User: The target is L-rhamnose mutarotase from Bacteria, and the binder is a nanobody. Both chains are numbered sequentially as shown.
Target sequence: MNRRFGQIIRLKPEGADAYIRYHSAVWKDVLDTIKQCHITNYSIYHKDNILFAYFEYAGNDFEGDMDKMAADPETQKWWAVVKPLMEPIETRNANEFWADMEEIFHLD
Starting nanobody: QVQLQESGGGLVQAGGSLRLSCAASGNIYVISAMGWYRQAPGKEREFVAAITRKGEPSYADSVKGRFTISRDNAKNTVYLQMNSLKPEDTAVYYCASLYYVYWGQGTQVTVSS

The predicted pose of the binder on its target:
């Protein structure tokens, strides 16, 4: 059974158009790394400069796969252009960029 | 709270070597891939090197073969060994938690020709 993740973050108002434009053509090497890290069903939704992300993890070493993603040079280049457009929410945990959300309901 | 403290910067002649160190708080060191970025005057910060918690390194093309990243889990410390330095390597070098948005204050590296 895949682990499910819901995450939330804000967009800076002046960065919203660029963020959406970047995600119309995510770089192939970034997409390949996401797949190699066993992330599936990955969607990002936008309304009122709020981003909600949903994804599932199908691997067996989540922390190891997240490290592999973070250590990928192309992923770091991608994050360098997209992360400045975002603004972490104030109530996030201390070591979060995207804030993890609690799953309060699930139906298979 | 997260603390990242860089050291080991300085002035060196082209072709020389420096070793940078980054002391990290235990919770950030244990839960994250660590790495280095650099920023030259008038330029954007750029990725230099990364190392996973299991010790697997990765490098930007511009430094591959010259720089070596390593980590010492007993000391919660990440190192960047920089060999064959060029004037183009002149920058402020920042230690980073690569999954999270945490940076050190930086250490200056100056490579004279």
């Amino acid at each position: 059974m895949n682990r499910r993740f819901g995450q939330i973050i804000r967009l800076k108002p002046e960065g919203a158009d660029a963020y959406i434009r970047y995600h119309s053509a995510v770089w192939k090497d970034v997409l390949d790394t996401i797949k190699q890290c066993h992330i599936t069903n990955y969607s990002i939704y936008h309304k009122d400069n709020i981003l909600f992300a949903y994804f599932e993890y199908a691997g067996n070493d989540f922390e190891g796969d997240m490290d592999k993603m973070a250590a990928d040079p192309e992923t770091q280049k991608w994050w360098a252009v997209v992360k400045p457009l975002m603004e972490p929410i104030e109530t996030r945990n201390a070591n979060e960029f995207w804030a993890d959300m609690e799953e309060i309901f699930h139906l298979d | 709270q997260v603390q990242l403290q860089e050291s080991g910067g300085g002035l060196v002649q082209a072709g020389g070597s420096l070793r940078l160190s980054c002391a990290a708080s235990g919770n950030i060191y244990v839960i994250s891939a660590m790495g280095w970025y650099r920023q030259a005057p008038g330029k954007e910060r750029e990725f230099v090197a990364a190392i996973t918690r299991k010790g697997e390194p990765s490098y930007a093309d511009s430094v591959k073969g010259r720089f070596t990243i390593s980590r010492d889990n007993a000391k919660n410390t990440v190192y960047l060994q920089m060999n064959s330095l060029k004037p183009e390597d002149t920058a402020v070098y920042y230690c980073a938690s690569l999954y999270y948005v945490y940076w050190g204050q930086g250490t200056q590296v100056t490579v004279s020709s």
Everything said here about structure or binding comes from a structure prediction model; nobody has measured whether any of these designs binds. The first variant has methionine in place of Ser58, in CDR2. Ser58's side chain hydrogen-bonds to the backbone of the target's Ala71 and rests against its Pro73. What does the mutation do?

Reply: Predicted affinity falls sharply, and the starting design stays the working design. The model finds no placement of Met58 it can trust. A likely reason is that methionine is bulkier and lacks the hydroxyl that serine uses to reach Ala71's backbone.

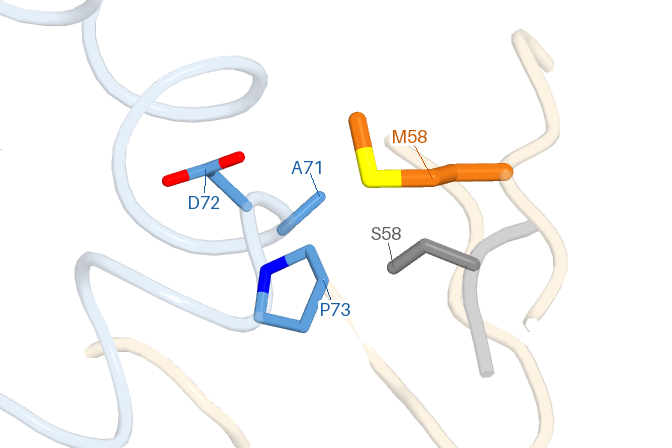
Methionine (orange) in place of the binder's Ser58 (gray), with the target's Ala71, Asp72 and Pro73 in blue. These views use one predicted model apiece and draw its polar contacts as dashes; the text goes by what most predictions agree on, which may be fewer bonds.

User: Take arginine in place of Tyr100, in CDR3. The tyrosine lies against Asn95 and Glu96, in a loop of the target. How does that variant fare?

Reply: A large predicted loss, so Tyr100 stays. Arg100 has no reliably modelled position. The contacts don't explain this: a positive side chain near Glu96 might have been expected to suit the site.

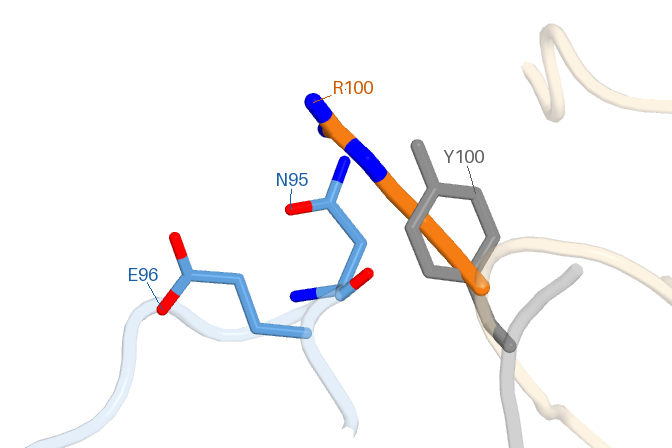
Arginine in place of Tyr100, laid onto the earlier design's pose, near the target's Asn95 and Glu96.

User: What about lysine in place of Arg53, in CDR2? Arg53 makes a backbone hydrogen bond to the target's Asp67, and its side chain forms a salt bridge with the same residue.

Reply: This one is predicted to be harmless, with no real change in affinity, and the working design keeps arginine. Lys53 retains the backbone hydrogen bond, though the salt bridge no longer appears. Lysine still brings a positive charge close to Asp67, which may be why so little changes.

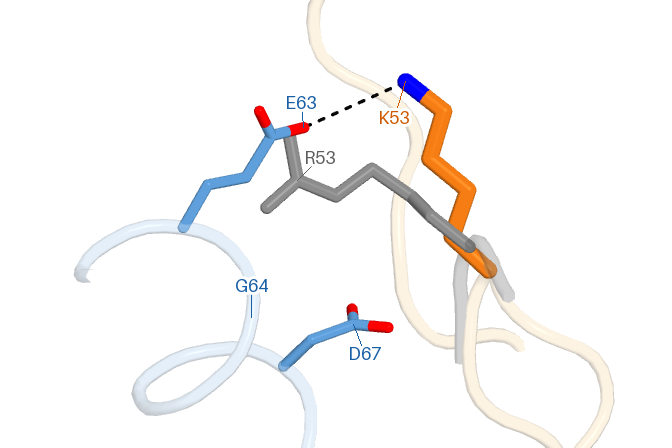
Lysine in place of Arg53, with the target's Glu63, Gly64 and Asp67.

User: And aspartate in place of Arg53, starting from those same two contacts with Asp67?

Reply: The mutation is predicted to destabilize the complex badly, and it is not kept. No dependable pose emerges for Asp53. Here the charge is reversed, so two acidic side chains would probably repel each other where a positive one had met Asp67.

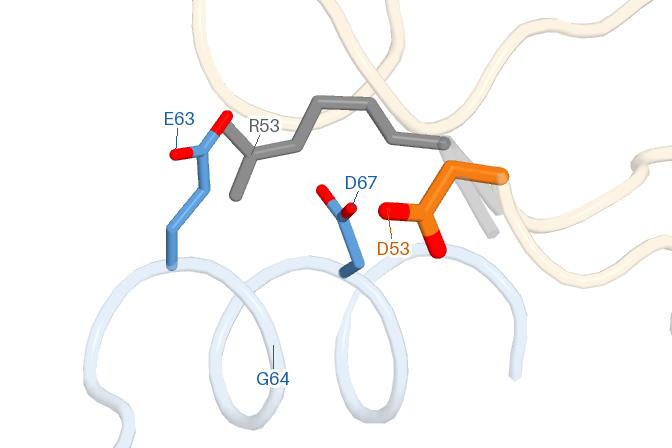
Aspartate in place of Arg53, with the target's Glu63, Gly64 and Asp67.

User: Now arginine in place of Tyr99, in CDR3. The tyrosine packs against Met66, Ala70 and Trp79 on the target's helices.

Reply: It is expected to enhance affinity, a plain gain, and Arg99 is carried forward into the working design. Arg99 forms a salt bridge with the target's Glu63 and still packs on Met66 and Ala70. It gives up Trp79, and elsewhere Arg53 loses its salt bridge with Asp67. The new charge pairing with Glu63 probably outweighs those losses.

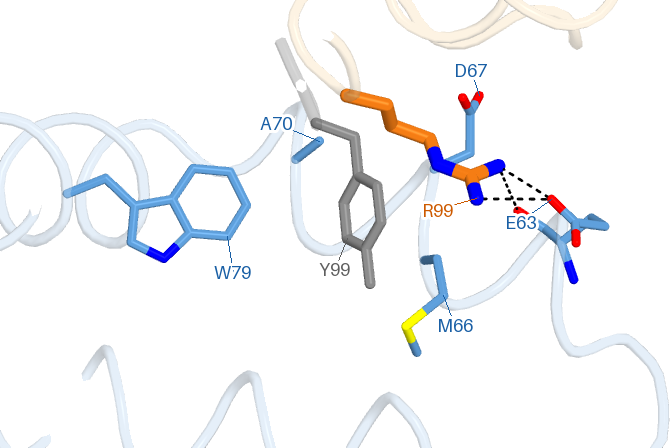
Arginine in place of Tyr99, with the target's Glu63, Met66, Asp67, Ala70 and Trp79.

User: With Arg99 in place, consider histidine in place of Ala33, in CDR1. Ala33 makes a backbone hydrogen bond to the target's Asp67 and packs against it.

Reply: Predicted affinity drops a long way, and Ala33 remains. The model cannot settle His33 with any confidence. Histidine is much larger than alanine, so crowding against the helix is a reasonable guess.

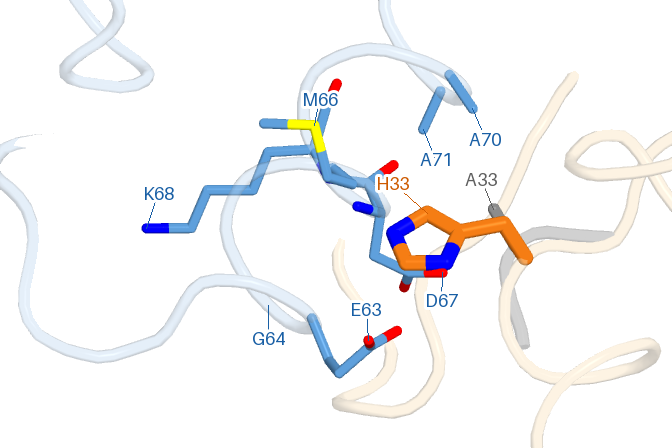
Histidine in place of Ala33, laid onto the earlier design's pose, with the target's Glu63, Gly64, Met66, Asp67, Lys68, Ala70 and Ala71.

User: Suppose two mutations come together: leucine in place of Ala33, and phenylalanine in place of Leu98 in CDR3. Ala33 has the Asp67 contacts just described, and Leu98 packs on the target's Ala70.

Reply: Together they are predicted to be very harmful, and neither is adopted. Both new side chains lack a trustworthy position. Each is larger than the one it replaces, so crowding may again be involved, but this variant can't show which mutation does the damage.

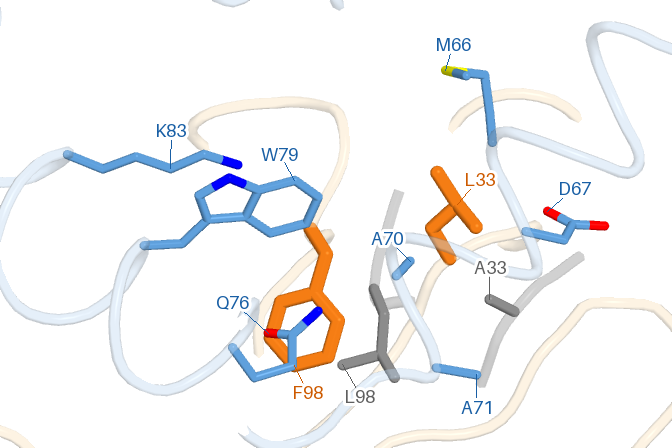
Leucine in place of Ala33 and phenylalanine in place of Leu98, with the target's Met66, Asp67, Ala70, Ala71, Gln76, Trp79 and Lys83.

User: What follows from proline in place of Val30, in CDR1? The valine rests on the target's Asn95.

Reply: Predicted affinity holds about level, and valine stays in the working design. Pro30 has no lasting contact with the target, while Tyr37, in the framework, gains packing on Gln76. The valine's contact was probably a minor one.

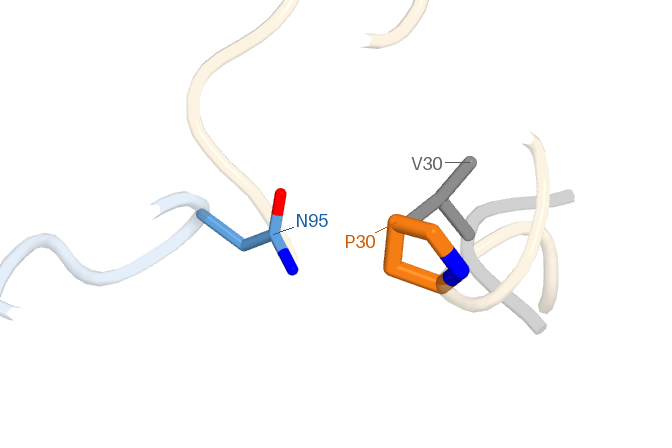
Proline in place of Val30, near the target's Asn95.

User: Try arginine in place of Lys54, in CDR2, where the lysine forms a salt bridge with the target's Asp61.

Reply: No meaningful change is predicted, and Lys54 is retained. Arg54 makes the same salt bridge with Asp61. Both side chains are long and positively charged, which likely makes them interchangeable here.

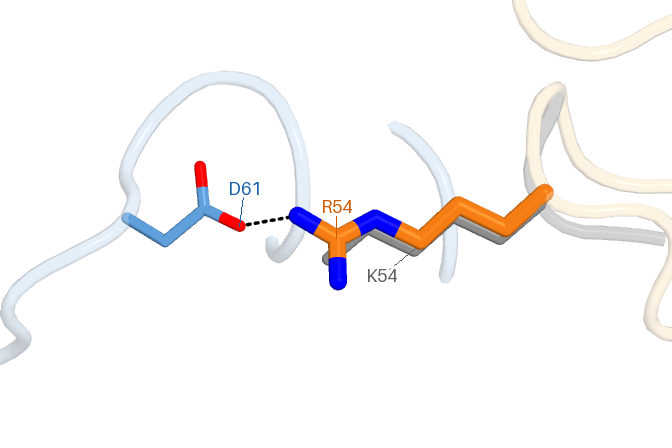
Arginine in place of Lys54, with the target's Asp61.

User: Back to CDR3, with alanine in place of Tyr100. In the working design that tyrosine packs on the target's Asn95.

Reply: The model reports a predicted gain, a clear one, and Ala100 joins the working design. Ala100 still touches Asn95. Around it, Tyr37's side chain now hydrogen-bonds to the backbone of Gln76, and Val101 packs on Lys83 and Phe97, while Tyr102 loses a hydrogen bond to Asn95. Perhaps the smaller side chain lets its neighbors fit more closely, which would also be consistent with the long arginine faring badly here.

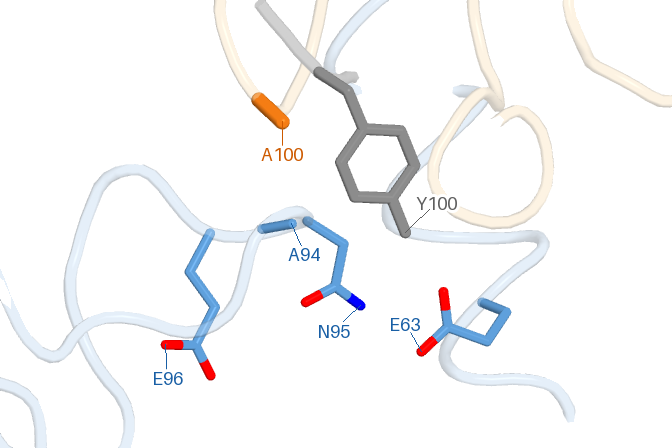
Alanine in place of Tyr100, with the target's Glu63, Ala94, Asn95 and Glu96.

User: Another pair, both in CDR2: glutamine in place of Glu56, and tryptophan in place of Ser58. Glu56 only grazes the target's Lys68, whereas Ser58 hydrogen-bonds to Ala71's backbone and packs on Pro73.

Reply: The pair is predicted to destabilize the complex severely, so both original residues stay. Gln56 grazes Lys68 just as glutamate did, but Trp58 has only slight contact with Ala71. Leu98 gains packing on Ala70 and a backbone hydrogen bond to Gln76; Tyr37 loses its hydrogen bonds to Gln76, and Phe47 its packing there. Tryptophan's bulk and the missing serine contacts are the likelier cause, though the two mutations were not separated.

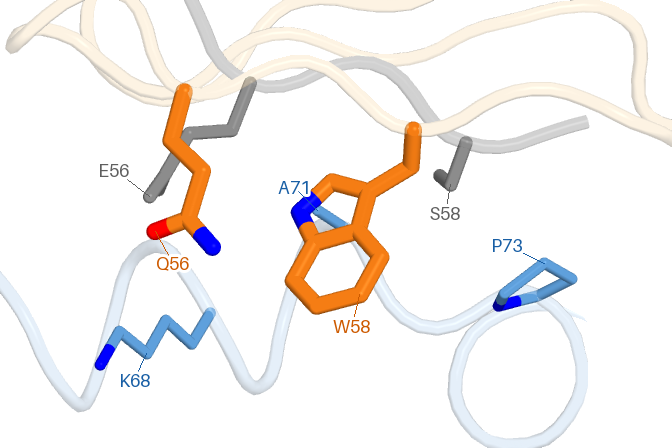
Tryptophan in place of Ser58 and glutamine in place of Glu56, with the target's Lys68, Ala71 and Pro73.

User: Next, phenylalanine in place of Ala50, in CDR2, along with asparagine in place of Arg99. Ala50 packs on the target's Ala71. Arg99 now forms salt bridges with Glu63 and Asp67 and packs on Met66 and Ala70.

Reply: Predicted affinity falls heavily, and the working design is unchanged. Neither new residue has a convincing placement. Asparagine carries no charge to pair with Glu63 and Asp67, and phenylalanine is far bulkier than alanine; either could be responsible.

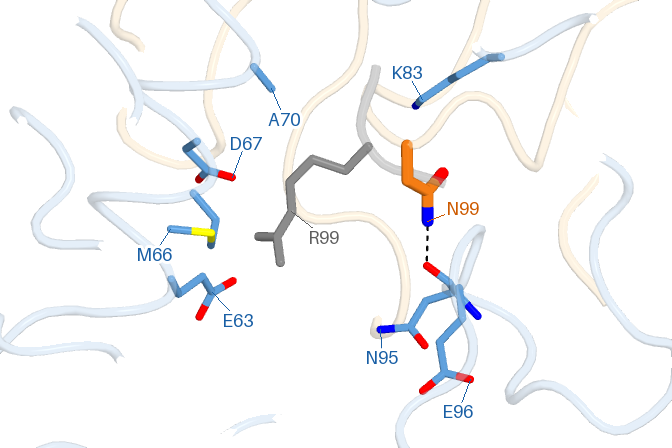
Asparagine in place of Arg99, with the target's Glu63, Met66, Asp67, Ala70, Lys83, Asn95 and Glu96.

User: What if asparagine in place of Arg99 is instead combined with arginine in place of Glu56? The old contacts are the same: salt bridges and packing for Arg99, a marginal touch on Lys68 for Glu56.

Reply: This combination, too, is expected to reduce affinity greatly, and it is dropped. Both replacements are left without a credible pose. Losing Arg99's charge could account for it, but Arg56 would also put a positive charge near the target's Lys68, so the blame stays shared.

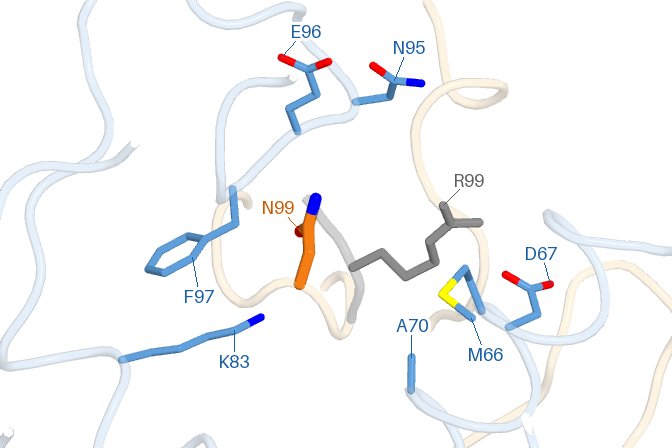
Asparagine in place of Arg99, laid onto the earlier design's pose, with the target's Met66, Asp67, Ala70, Lys83, Asn95, Glu96 and Phe97.

User: Here is a pair across two loops: methionine in place of Ile31, in CDR1, and serine in place of Val101, in CDR3. Ile31 has no steady contact with the target, while Val101 packs on Lys83 and Phe97.

Reply: The two together are predicted to stabilize the complex, a plain improvement, and both are carried forward. Ser101 hydrogen-bonds to Lys83 and keeps its packing on Phe97. Leu98 gains packing on Ala70 and a backbone hydrogen bond to Lys83, and Ala100 gains one to Arg92. Met31 still has no steady contact, so the polar serine beside Lys83 seems the likelier source, but no variant tests it alone.

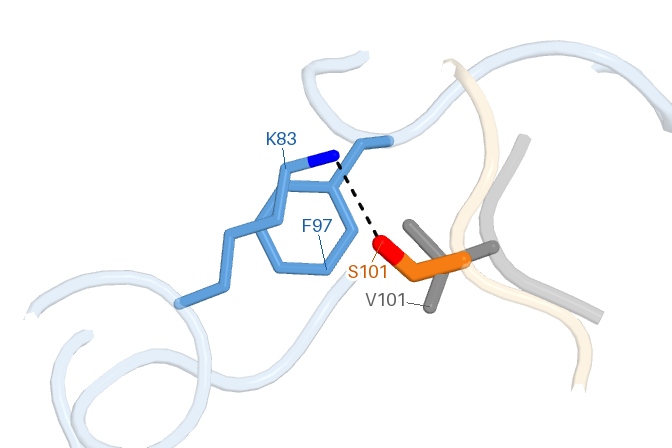
Serine in place of Val101, with the target's Lys83 and Phe97.

User: How about threonine in place of Ile28, in CDR1? The isoleucine makes no steady contact with the target.

Reply: Affinity is predicted to stay about where it was, and isoleucine is kept. Thr28 makes no steady contact either, though Val30 now packs on Asn95. A position away from the interface would be expected to tolerate such a change.

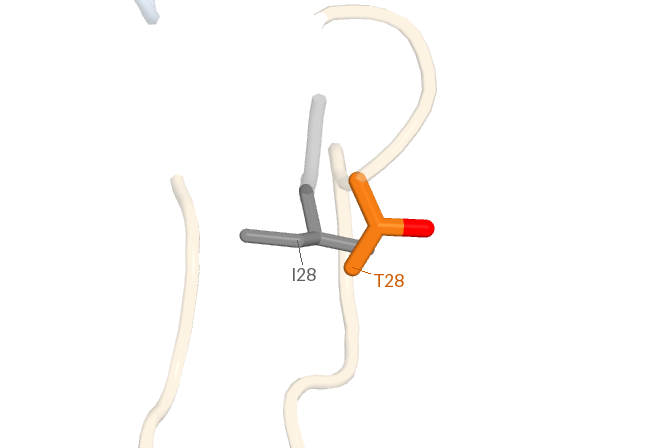
Threonine in place of Ile28, with no target residue close enough to be drawn.

User: And asparagine in place of Val30, given that the valine has no steady contact in the working design?

Reply: It is predicted to be neutral overall, and Val30 stays. Asn30 doesn't touch the target steadily, yet contacts shift around it. Met31 packs on Ala94 and Asn95, and Arg53's side chain hydrogen-bonds to Glu63's backbone. Against that, Arg99 loses its salt bridge with Asp67 and its packing on Ala70, and Ala100 loses its backbone hydrogen bond to Arg92. These gains and losses may roughly cancel.

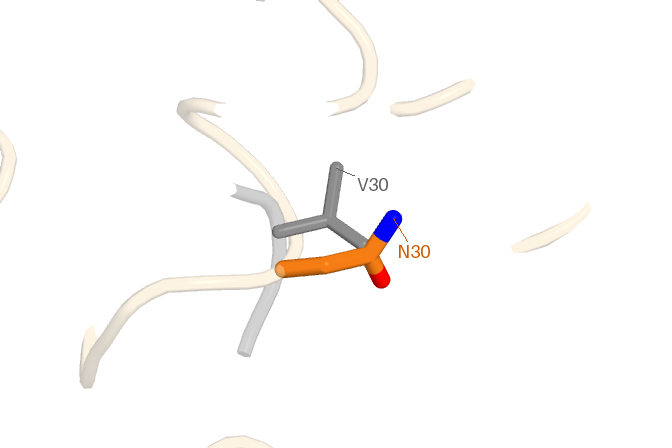
Asparagine in place of Val30, with no target residue close enough to be drawn.

User: Then phenylalanine in place of Tyr59, in CDR2, where the tyrosine just brushes the target's Pro73.

Reply: Little or no change is predicted, and tyrosine remains. Phe59 brushes Pro73 in the same way. The two side chains differ only by a hydroxyl, which apparently does no important work here.

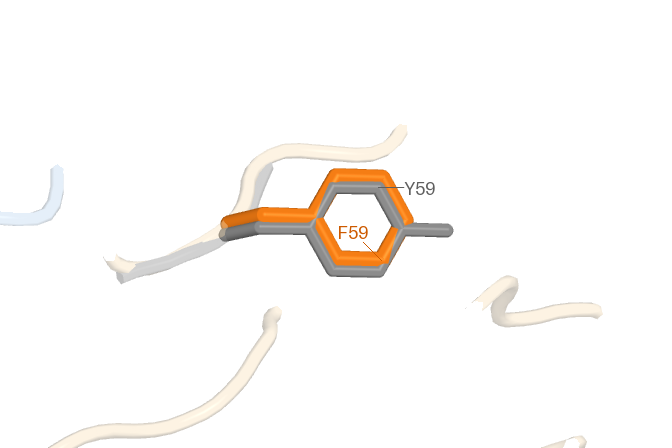
Phenylalanine in place of Tyr59, with no target residue close enough to be drawn.

User: That was the last variant. Which design stands as the best?

Reply: It is the one carrying arginine in place of Tyr99, alanine in place of Tyr100, methionine in place of Ile31 and serine in place of Val101. Its predicted affinity is far better than the starting design's, and the model is confident of the interface, though that remains a computed result.
Final nanobody: QVQLQESGGGLVQAGGSLRLSCAASGNIYVMSAMGWYRQAPGKEREFVAAITRKGEPSYADSVKGRFTISRDNAKNTVYLQMNSLKPEDTAVYYCASLRASYWGQGTQVTVSS

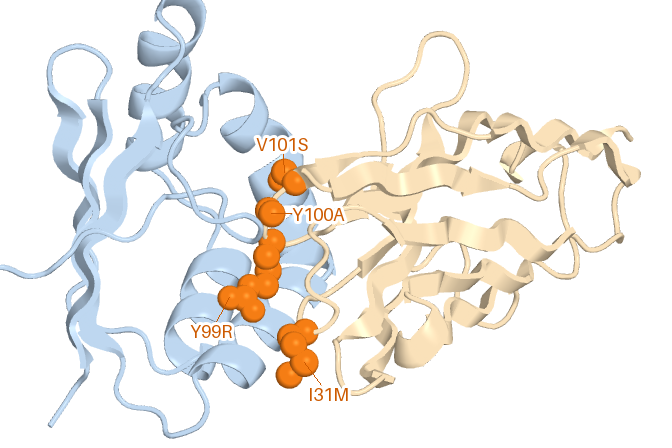
The whole final complex, with the target in pale blue, the binder in pale orange and the side chains that differ from the start as orange spheres.

User: So what does this target want from a binder?

Reply: The predictions favor positive charge facing the target's acidic patch. Arg99 pairs with Glu63 and Asp67, and both variants that put asparagine there fare badly, though each carries a second mutation. Position 53 accepts arginine or lysine but not aspartate, and position 54 accepts either lysine or arginine opposite Asp61.

Close to the helices, small residues are favored. Ala33 sits against Asp67, and histidine there is predicted to be very harmful; leucine fails too, but only alongside another mutation. Ala50, against Ala71, may be similar, although phenylalanine was tried only in a pair. Ser58 appears valuable for being both small and polar: methionine alone is costly, and tryptophan fails in company.

In CDR3, alanine is preferred over tyrosine at position 100, and arginine is best avoided. Serine at 101 suits Lys83 and Phe97, with the caveat that it arrived together with Met31. Leu98 packs on Ala70 and Gln76, while Tyr37 and Phe47 also hold Gln76; none of these three was tested on its own.

Positions 28, 30 and 59 tolerate the changes tried, so they offer freedom more than affinity. What the predictions warn against is acidic side chains facing Asp67 and added bulk where the binder meets the helices.